# Substitutions in a minibinder against an SH3b domain-containing protein

The target is an SH3b domain-containing protein from Pseudomonadota: MRAAVAGFMVAAALGASAAEAQRRQVPYWVSIAAREALMRTGPGTNYPATWKYVRPGLPLRVIQVHEDWRRVEDPEGERGWVKGILLSEQRTAIVVGQTGELHAKADGGSRLEWRVAPGVIGKVDKCGGGWCRFDVKGRRGYIETRSLWGVAQDEAVD

The starting design is a 66-residue minibinder: METKAERLVRILREAMEDQKDSEGAEEELDRIFAKLKAEIDDPEDLRILLQAVDELRAEIRAKKAQ

Predicted starting complex, target first:
Amino acid sequence: MRAAVAGFMVAAALGASAAEAQRRQVPYWVSIAAREALMRTGPGTNYPATWKYVRPGLPLRVIQVHEDWRRVEDPEGERGWVKGILLSEQRTAIVVGQTGELHAKADGGSRLEWRVAPGVIGKVDKCGGGWCRFDVKGRRGYIETRSLWGVAQDEAVD
Amino acid sequence: METKAERLVRILREAMEDQKDSEGAEEELDRIFAKLKAEIDDPEDLRILLQAVDELRAEIRAKKAQ
């Protein structure tokens, strides 16, 4: 009886609404798509800029949404507002701490393929169990998630 | 009340204001257009957005010609 009897609207609408609601919940991860992006003190072009990012692919964590603006946190802990159109849902991460090791499999005993310096940005997918597949300009392998900023520790990423 | 076409043009123009002096401004224009185009079902809204793109491209090129 939970399904409405008033025709067919309930099933289709509920499915679409659930997916949209899920995508709008903060926090979530994005990356910079633009060659340059300003971080501002507020959600509008009338607020002064505090930072200029010149690094496409930099991972950011969205912590608030206001119209066309996103309040984000960067890898250094800086917070501010960026125009949403300058951001991408493409998942990336940045190597933090020590030199990262990219392995053939999501297993520390598998062959080491690459070493990557802290500060290197790559695309991530196939995250789970404390590992992510990490791709730096076509060089790819599995890296432990603890070596990355841009992925929550136990997050599954397809 | 802002129409969908007006909103998309505003977003485009505001984004390009911050990008207009950067190297690769035309490439950025094309990237933003592609994202905004994905929100369009109505051919008239597409025509309106394309006109704004053409105007911005001309502005970018006029600056490079100095």

The target site combines loop residues (Ala33 to Glu36, Asp68, Leu87), strand residues (Leu38, Arg40, Lys83) and the helical Ile85. Helix 1 of the binder supplies salt bridges, while helix 2 lies against target Ala33, Ala34 and Ile85. All structures and outcomes here are model predictions, untested by experiment. Each step modifies the current lead, the best design so far, and is compared with it.

## Step 1: Glu28Ile

With Glu28Ile, predicted binding is weaker. In helix 2 of the binder, Glu28 rests against target Ala34. The branched, nonpolar isoleucine might seem a suitable partner for alanine, but the variant cannot be placed reliably, leaving the cause uncertain.

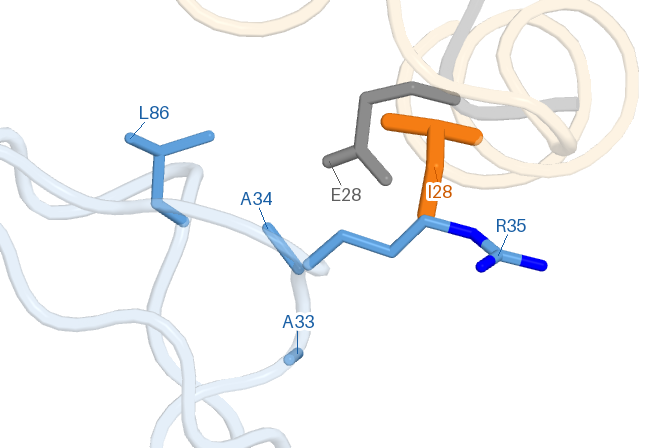
Glu28Ile near target Ala33, Ala34, Arg35 and Leu86, with the old side chain gray, the new one orange and target residues blue. The close-ups each come from a single predicted structure, whose polar contacts are dashed; a bond that most other predictions lack is treated as absent in the text.

## Step 2: Leu36Val

Leu36Val ranks worse. Both side chains reach from helix 2 to target Ile85, so the contact survives. The shorter valine may fill the space less well, and it is generally less favorable in helices.

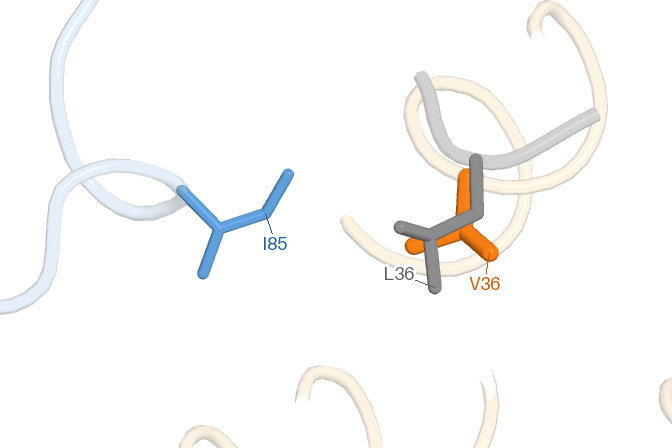
Leu36Val beside target Ile85.

## Step 3: Lys35Glu

Lys35Glu is predicted to be severely damaging. Binder Lys35, in helix 2, lies against target Ile85 and hydrogen-bonds to the backbone of target Ile85 and Leu87. Glutamate cannot donate such bonds to carbonyl oxygens, which may explain why no convincing complex emerges.

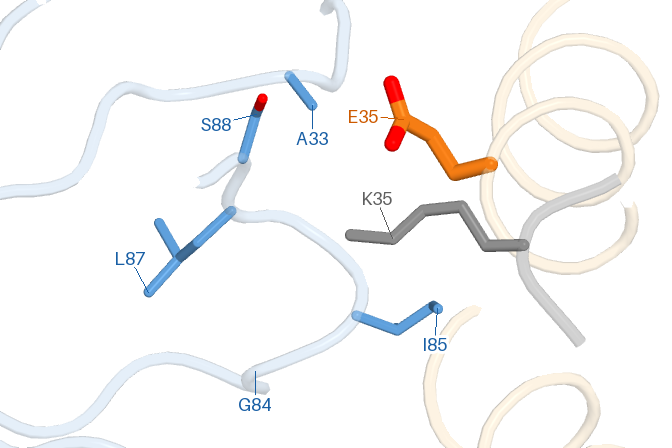
Lys35Glu near target Ile85, Leu87 and Ser88.

## Step 4: Leu8Phe/Arg31Met

The modelled interface improves with Leu8Phe/Arg31Met, and the variant becomes the current lead. In helix 2, Arg31 touches target Ala33, whereas Met31 covers both Ala33 and Ala34, a reasonable match for a flexible, nonpolar chain. Position 8, in helix 1, has no lasting target contact either way, and binder Lys35 loses its hydrogen bond to target Ile85. Neither substitution can be credited separately.

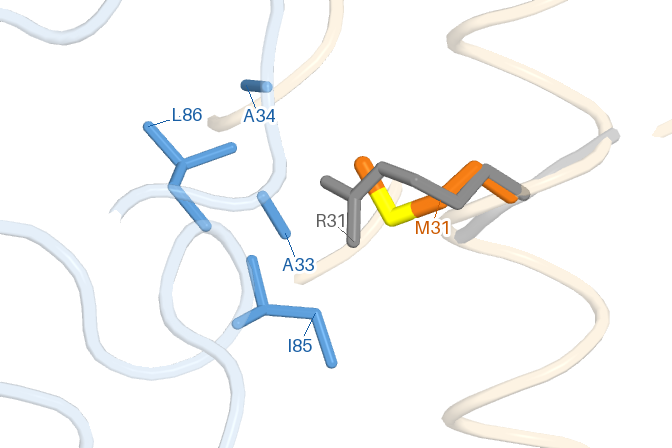
Arg31Met with target Ala33, Ala34, Ile85 and Leu86.

## Step 5: Gln19Arg

Gln19Arg is predicted to be tolerated, without gain, so the lead keeps glutamine. Either side chain can hydrogen-bond from helix 1 to the backbone of target Glu36. Binder Asp18 loses its salt bridge to target Arg40, at no evident net cost.

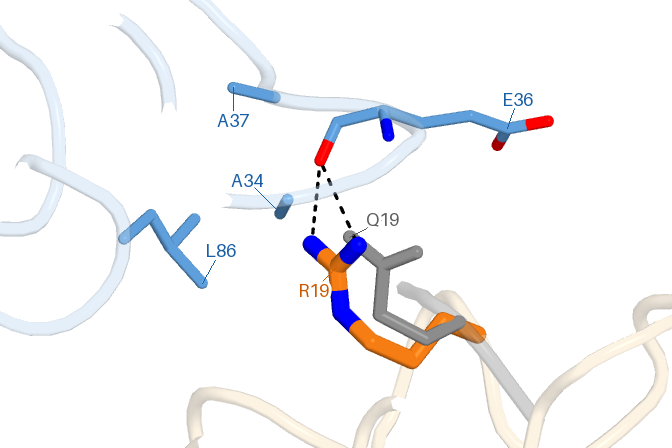
Gln19Arg near target Ala34, Glu36 and Leu86.

## Step 6: Glu28Trp

The Glu28Trp variant is predicted to bind far worse. In the current lead, Glu28 fits against target Ala34 and Arg35 and hydrogen-bonds to the latter's backbone. Tryptophan may be too bulky for this loop, although the variant yields no dependable structure to confirm it.

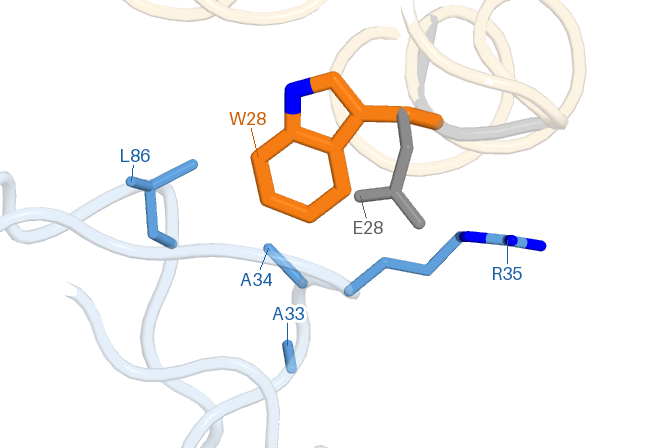
Glu28Trp laid onto the earlier design's pose, near target Ala33, Ala34, Arg35 and Leu86.

## Step 7: Gly24His

Predicted binding is stronger with Gly24His, which is carried forward. Gly24, in a binder loop, only grazes target Arg35; histidine both leans against it and hydrogen-bonds to it. Binder Glu27 also gains a salt bridge to that arginine, and Glu28 a hydrogen bond to the backbone of target Glu36. The added side chain appears to consolidate this patch.

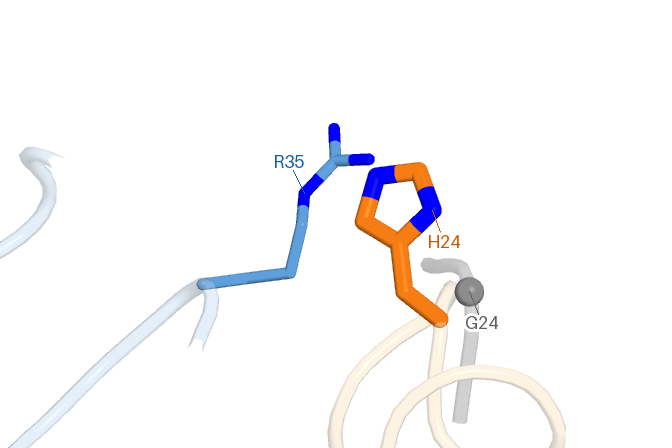
Gly24His beside target Arg35.

## Step 8: Lys35Arg

Lys35Arg ranks worse, despite conserving the charge. Arginine hydrogen-bonds to the backbone of target Ile85 as well as Leu87, but lacks lysine's nonpolar contact with Ile85. Binder Glu14 gains contact with target Thr45, while Glu28 loses its bond to target Glu36. Shape thus seems to matter alongside charge.

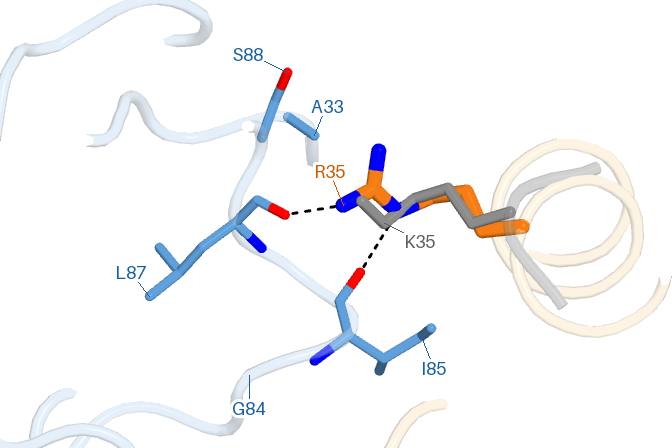
Lys35Arg near target Ile85, Leu87 and Ser88.

## Step 9: Glu17Asn

Glu17Asn leaves predicted binding essentially unchanged and is not retained. Neither residue at this helix 1 position engages the target consistently. Binder Glu14 trades its hydrogen bond with target Lys83 for contact with Thr45, and Glu28 loses its bond to target Glu36.

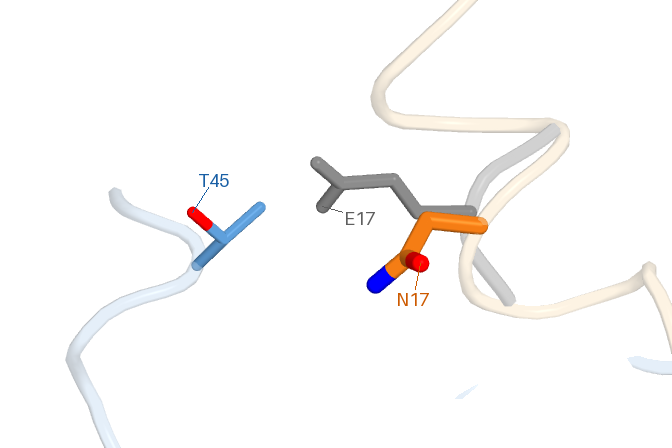
Glu17Asn with target Thr45.

## Step 10: Glu28Ile

Applied to the current lead, Glu28Ile is predicted to be tolerated, though glutamate stays. Isoleucine merely brushes the target, giving up the hydrogen bonds to the backbone of target Arg35 and Glu36. Binder Glu14, Asp18 and Gln19 also lose polar contacts. Possibly compensating, binder Ala15 meets target Lys83, Met31 reaches target Leu86, and Lys35 regains its bond to target Ile85. Comparison with step 1 shows that a substitution's effect can depend on its background.

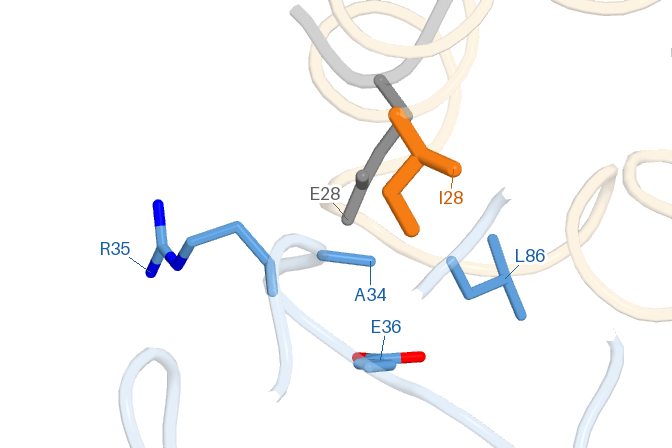
Glu28Ile near target Ala34, Arg35, Glu36 and Leu86.

## Step 11: Glu17Pro

With Glu17Pro, the modelled interface deteriorates sharply, and no trustworthy arrangement is found. Glu17 has no target contact of note to lose, and asparagine is tolerated here. Proline, lacking a backbone amide hydrogen, probably distorts helix 1 beside the binder's Asp18.

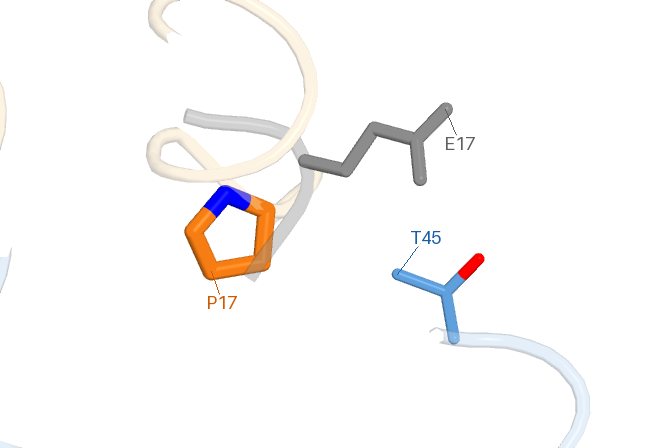
Glu17Pro laid onto the earlier design's pose, with target Thr45.

## Step 12: Asp18Ala/Glu28Trp

Asp18Ala/Glu28Trp ranks far worse, and its binding mode is unresolved. In helix 1, Asp18 touches target Leu38 and forms salt bridges with target Arg40 and Lys83, which alanine cannot do. Since Glu28Trp alone is very damaging in step 6, the cost of losing Asp18 remains unknown.

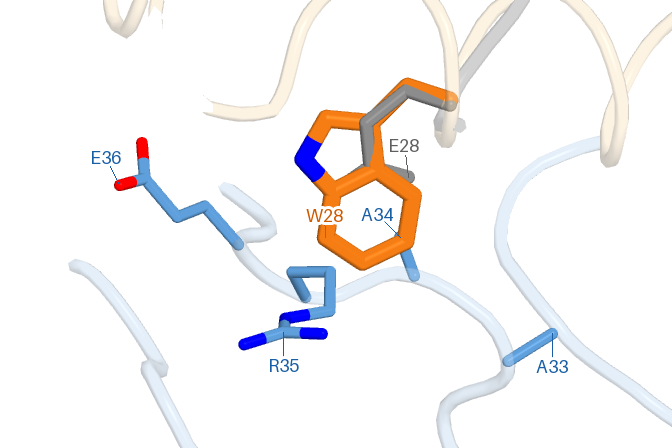
Glu28Trp laid onto the earlier design's pose, near target Ala33, Ala34, Arg35 and Glu36.

## Step 13: Glu28Val/Lys35Trp

Predicted binding is much weaker for Glu28Val/Lys35Trp. Valine cannot reproduce glutamate's side-chain hydrogen bonding at the target loop, and tryptophan puts a rigid ring where slender lysine reaches target Leu87. The complex is too uncertain to interpret, and either change could be responsible.

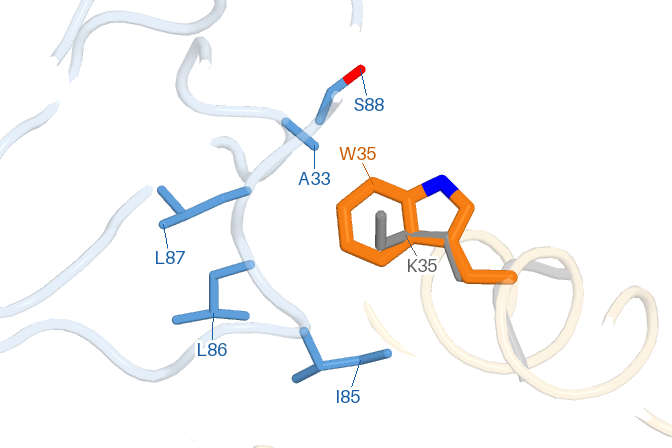
Lys35Trp laid onto the earlier design's pose, near target Ile85, Leu86, Leu87 and Ser88.

## Step 14: Leu36Tyr

Leu36Tyr is predicted to be highly damaging. Tyrosine still touches target Ile85, and binder Lys35 regains its hydrogen bond there. However, binder Ile32 loses contact with target Leu86, and Glu14 and Glu28 lose their bonds to target Lys83 and Glu36, respectively. Together with step 2, this suggests a space best fitted by leucine.

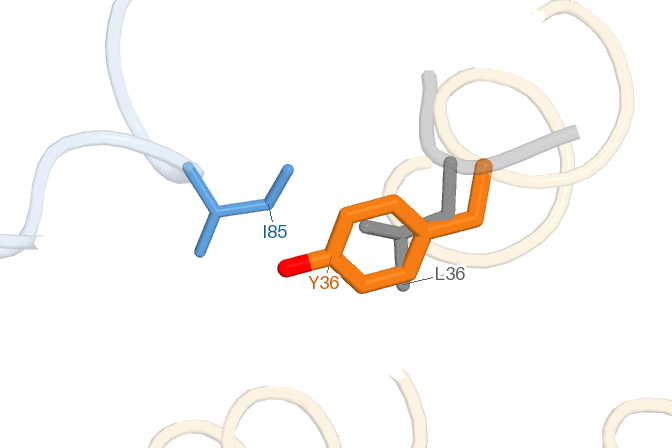
Leu36Tyr beside target Ile85.

## Step 15: Arg7Asn

The Arg7Asn variant is predicted to bind worse. Arg7, in helix 1, forms a salt bridge with target Asp68 that the short, neutral asparagine cannot replace. Binder Glu14 also now lies close to that aspartate, probably adding repulsion.

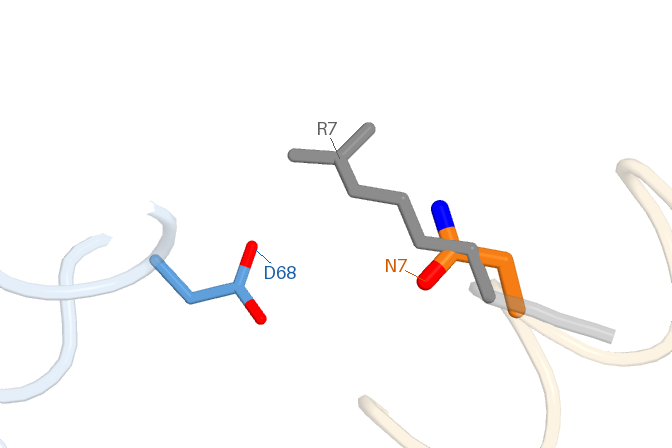
Arg7Asn with target Asp68.

## Step 16: Glu28Phe

The modelled interface deteriorates greatly with Glu28Phe. The ring contacts target Ala34 and Leu86 but forfeits glutamate's hydrogen bonds to the loop backbone. Binder Gln19 loses its bond to target Glu36, and Ile32 its contact with target Leu86. As with tryptophan, bulk seems harder to accommodate than isoleucine's smaller side chain.

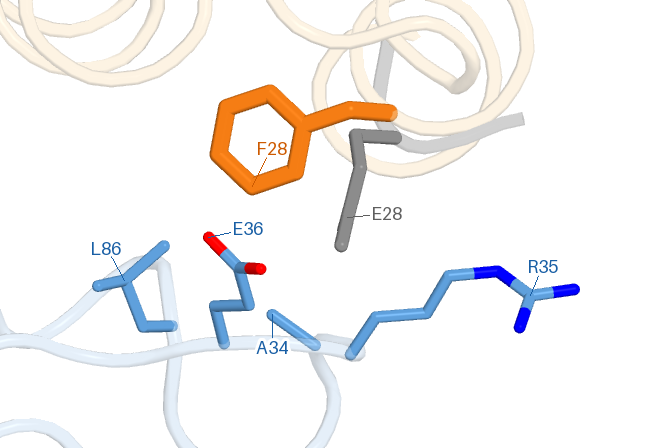
Glu28Phe near target Ala34, Arg35, Glu36 and Leu86.

## Step 17: Gln19Phe

Gln19Phe is predicted to be advantageous and enters the lead. Glutamine's hydrogen bond to the backbone of target Glu36 gives way to a ring lying against target Glu36 and Leu86. Burying nonpolar surface here appears to be worth more than the bond that glutamine or arginine offers.

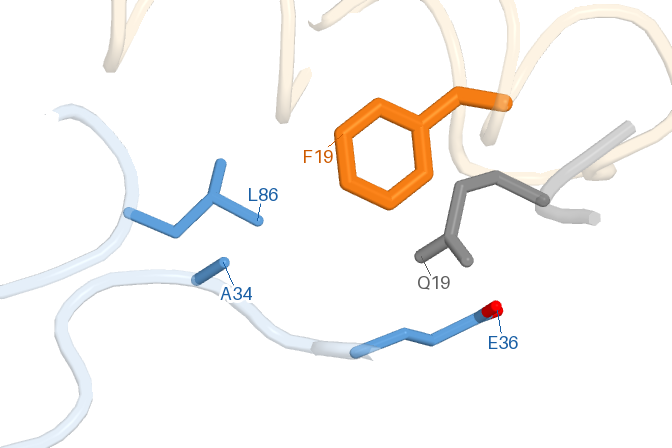
Gln19Phe near target Ala34, Glu36 and Leu86.

## Step 18: Lys63Arg

Lys63Arg ranks better and is kept. Position 63 lies in helix 3, where neither residue maintains contact with the target. The charge is conserved, and the contacts do not explain the gain.

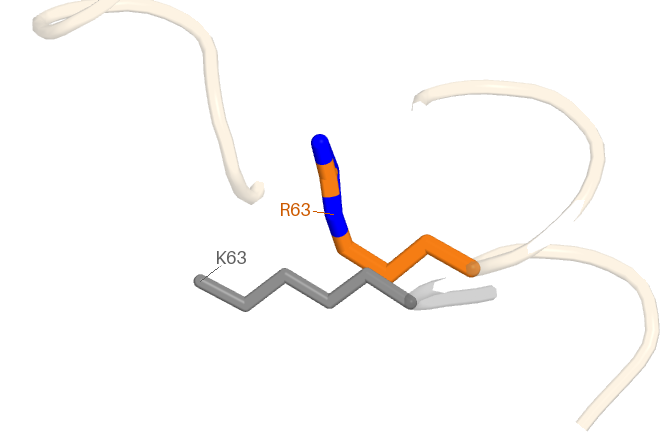
Lys63Arg, with no target residue close enough to be drawn.

## Step 19: Glu28Arg/Lys35Leu

Glu28Arg/Lys35Leu is predicted to bind far worse, with no credible placement on the target. The first substitution brings positive charge near target Arg35; the second removes the amine that bonds to the backbone of target Leu87. Both are plausible liabilities, but their effects cannot be separated.

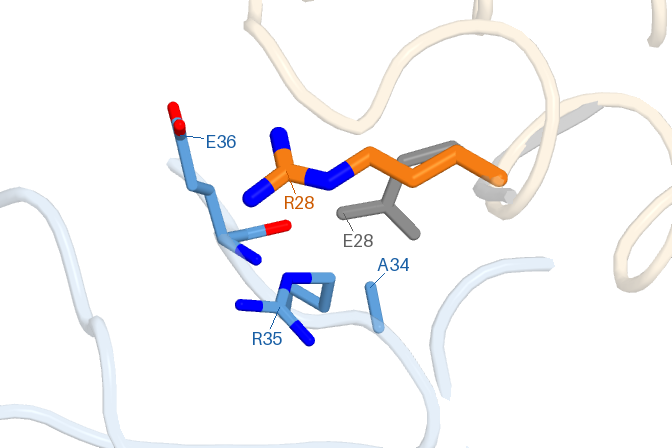
Glu28Arg laid onto the earlier design's pose, near target Ala34, Arg35 and Glu36.

## The resulting design

The best design, from step 18, carries Leu8Phe/Gln19Phe/Gly24His/Arg31Met/Lys63Arg: METKAERFVRILREAMEDFKDSEHAEEELDMIFAKLKAEIDDPEDLRILLQAVDELRAEIRARKAQ

It ranks far better than the start, and its interface is predicted with confidence.

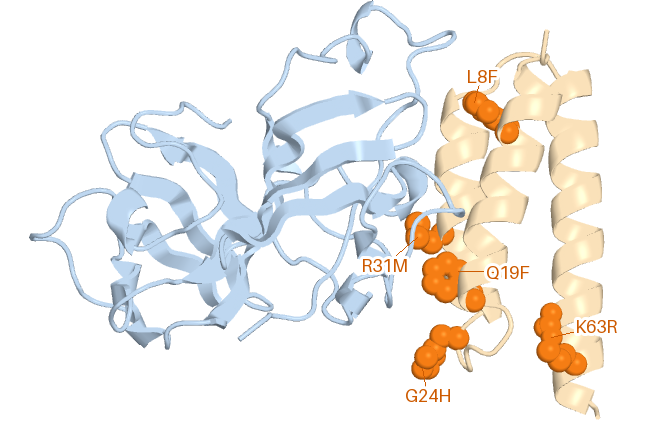
The final complex, with the target pale blue, the binder pale orange and side chains that differ from the start as orange spheres.

## What the target asks of a binder

The predictions favor complementary charges along binder helix 1. Arg7 and Arg10 pair with target Asp68, and Asp18 with target Arg40 and Lys83, although only Arg7 is probed alone. At the target loop, they favor binder His24 against Arg35, supported by Glu27, with Glu28 hydrogen-bonding to the loop backbone.

The modelled nonpolar contacts center on target Ile85 and Leu86, covered by binder Ile11, Phe19, Ile32 and Leu36. An aromatic ring suits position 19, while leucine does better at 36 than valine or tyrosine. Binder Met31 covers target Ala33 and Ala34, though its benefit is seen only together with Phe8. Lysine is preferred at binder position 35, where it both touches target Ile85 and bonds to the Leu87 backbone.

In the binder, the predictions argue against aromatic bulk at 28 or 36, glutamate or even arginine at 35, loss of the Arg7 salt bridge, and proline at 17 in helix 1.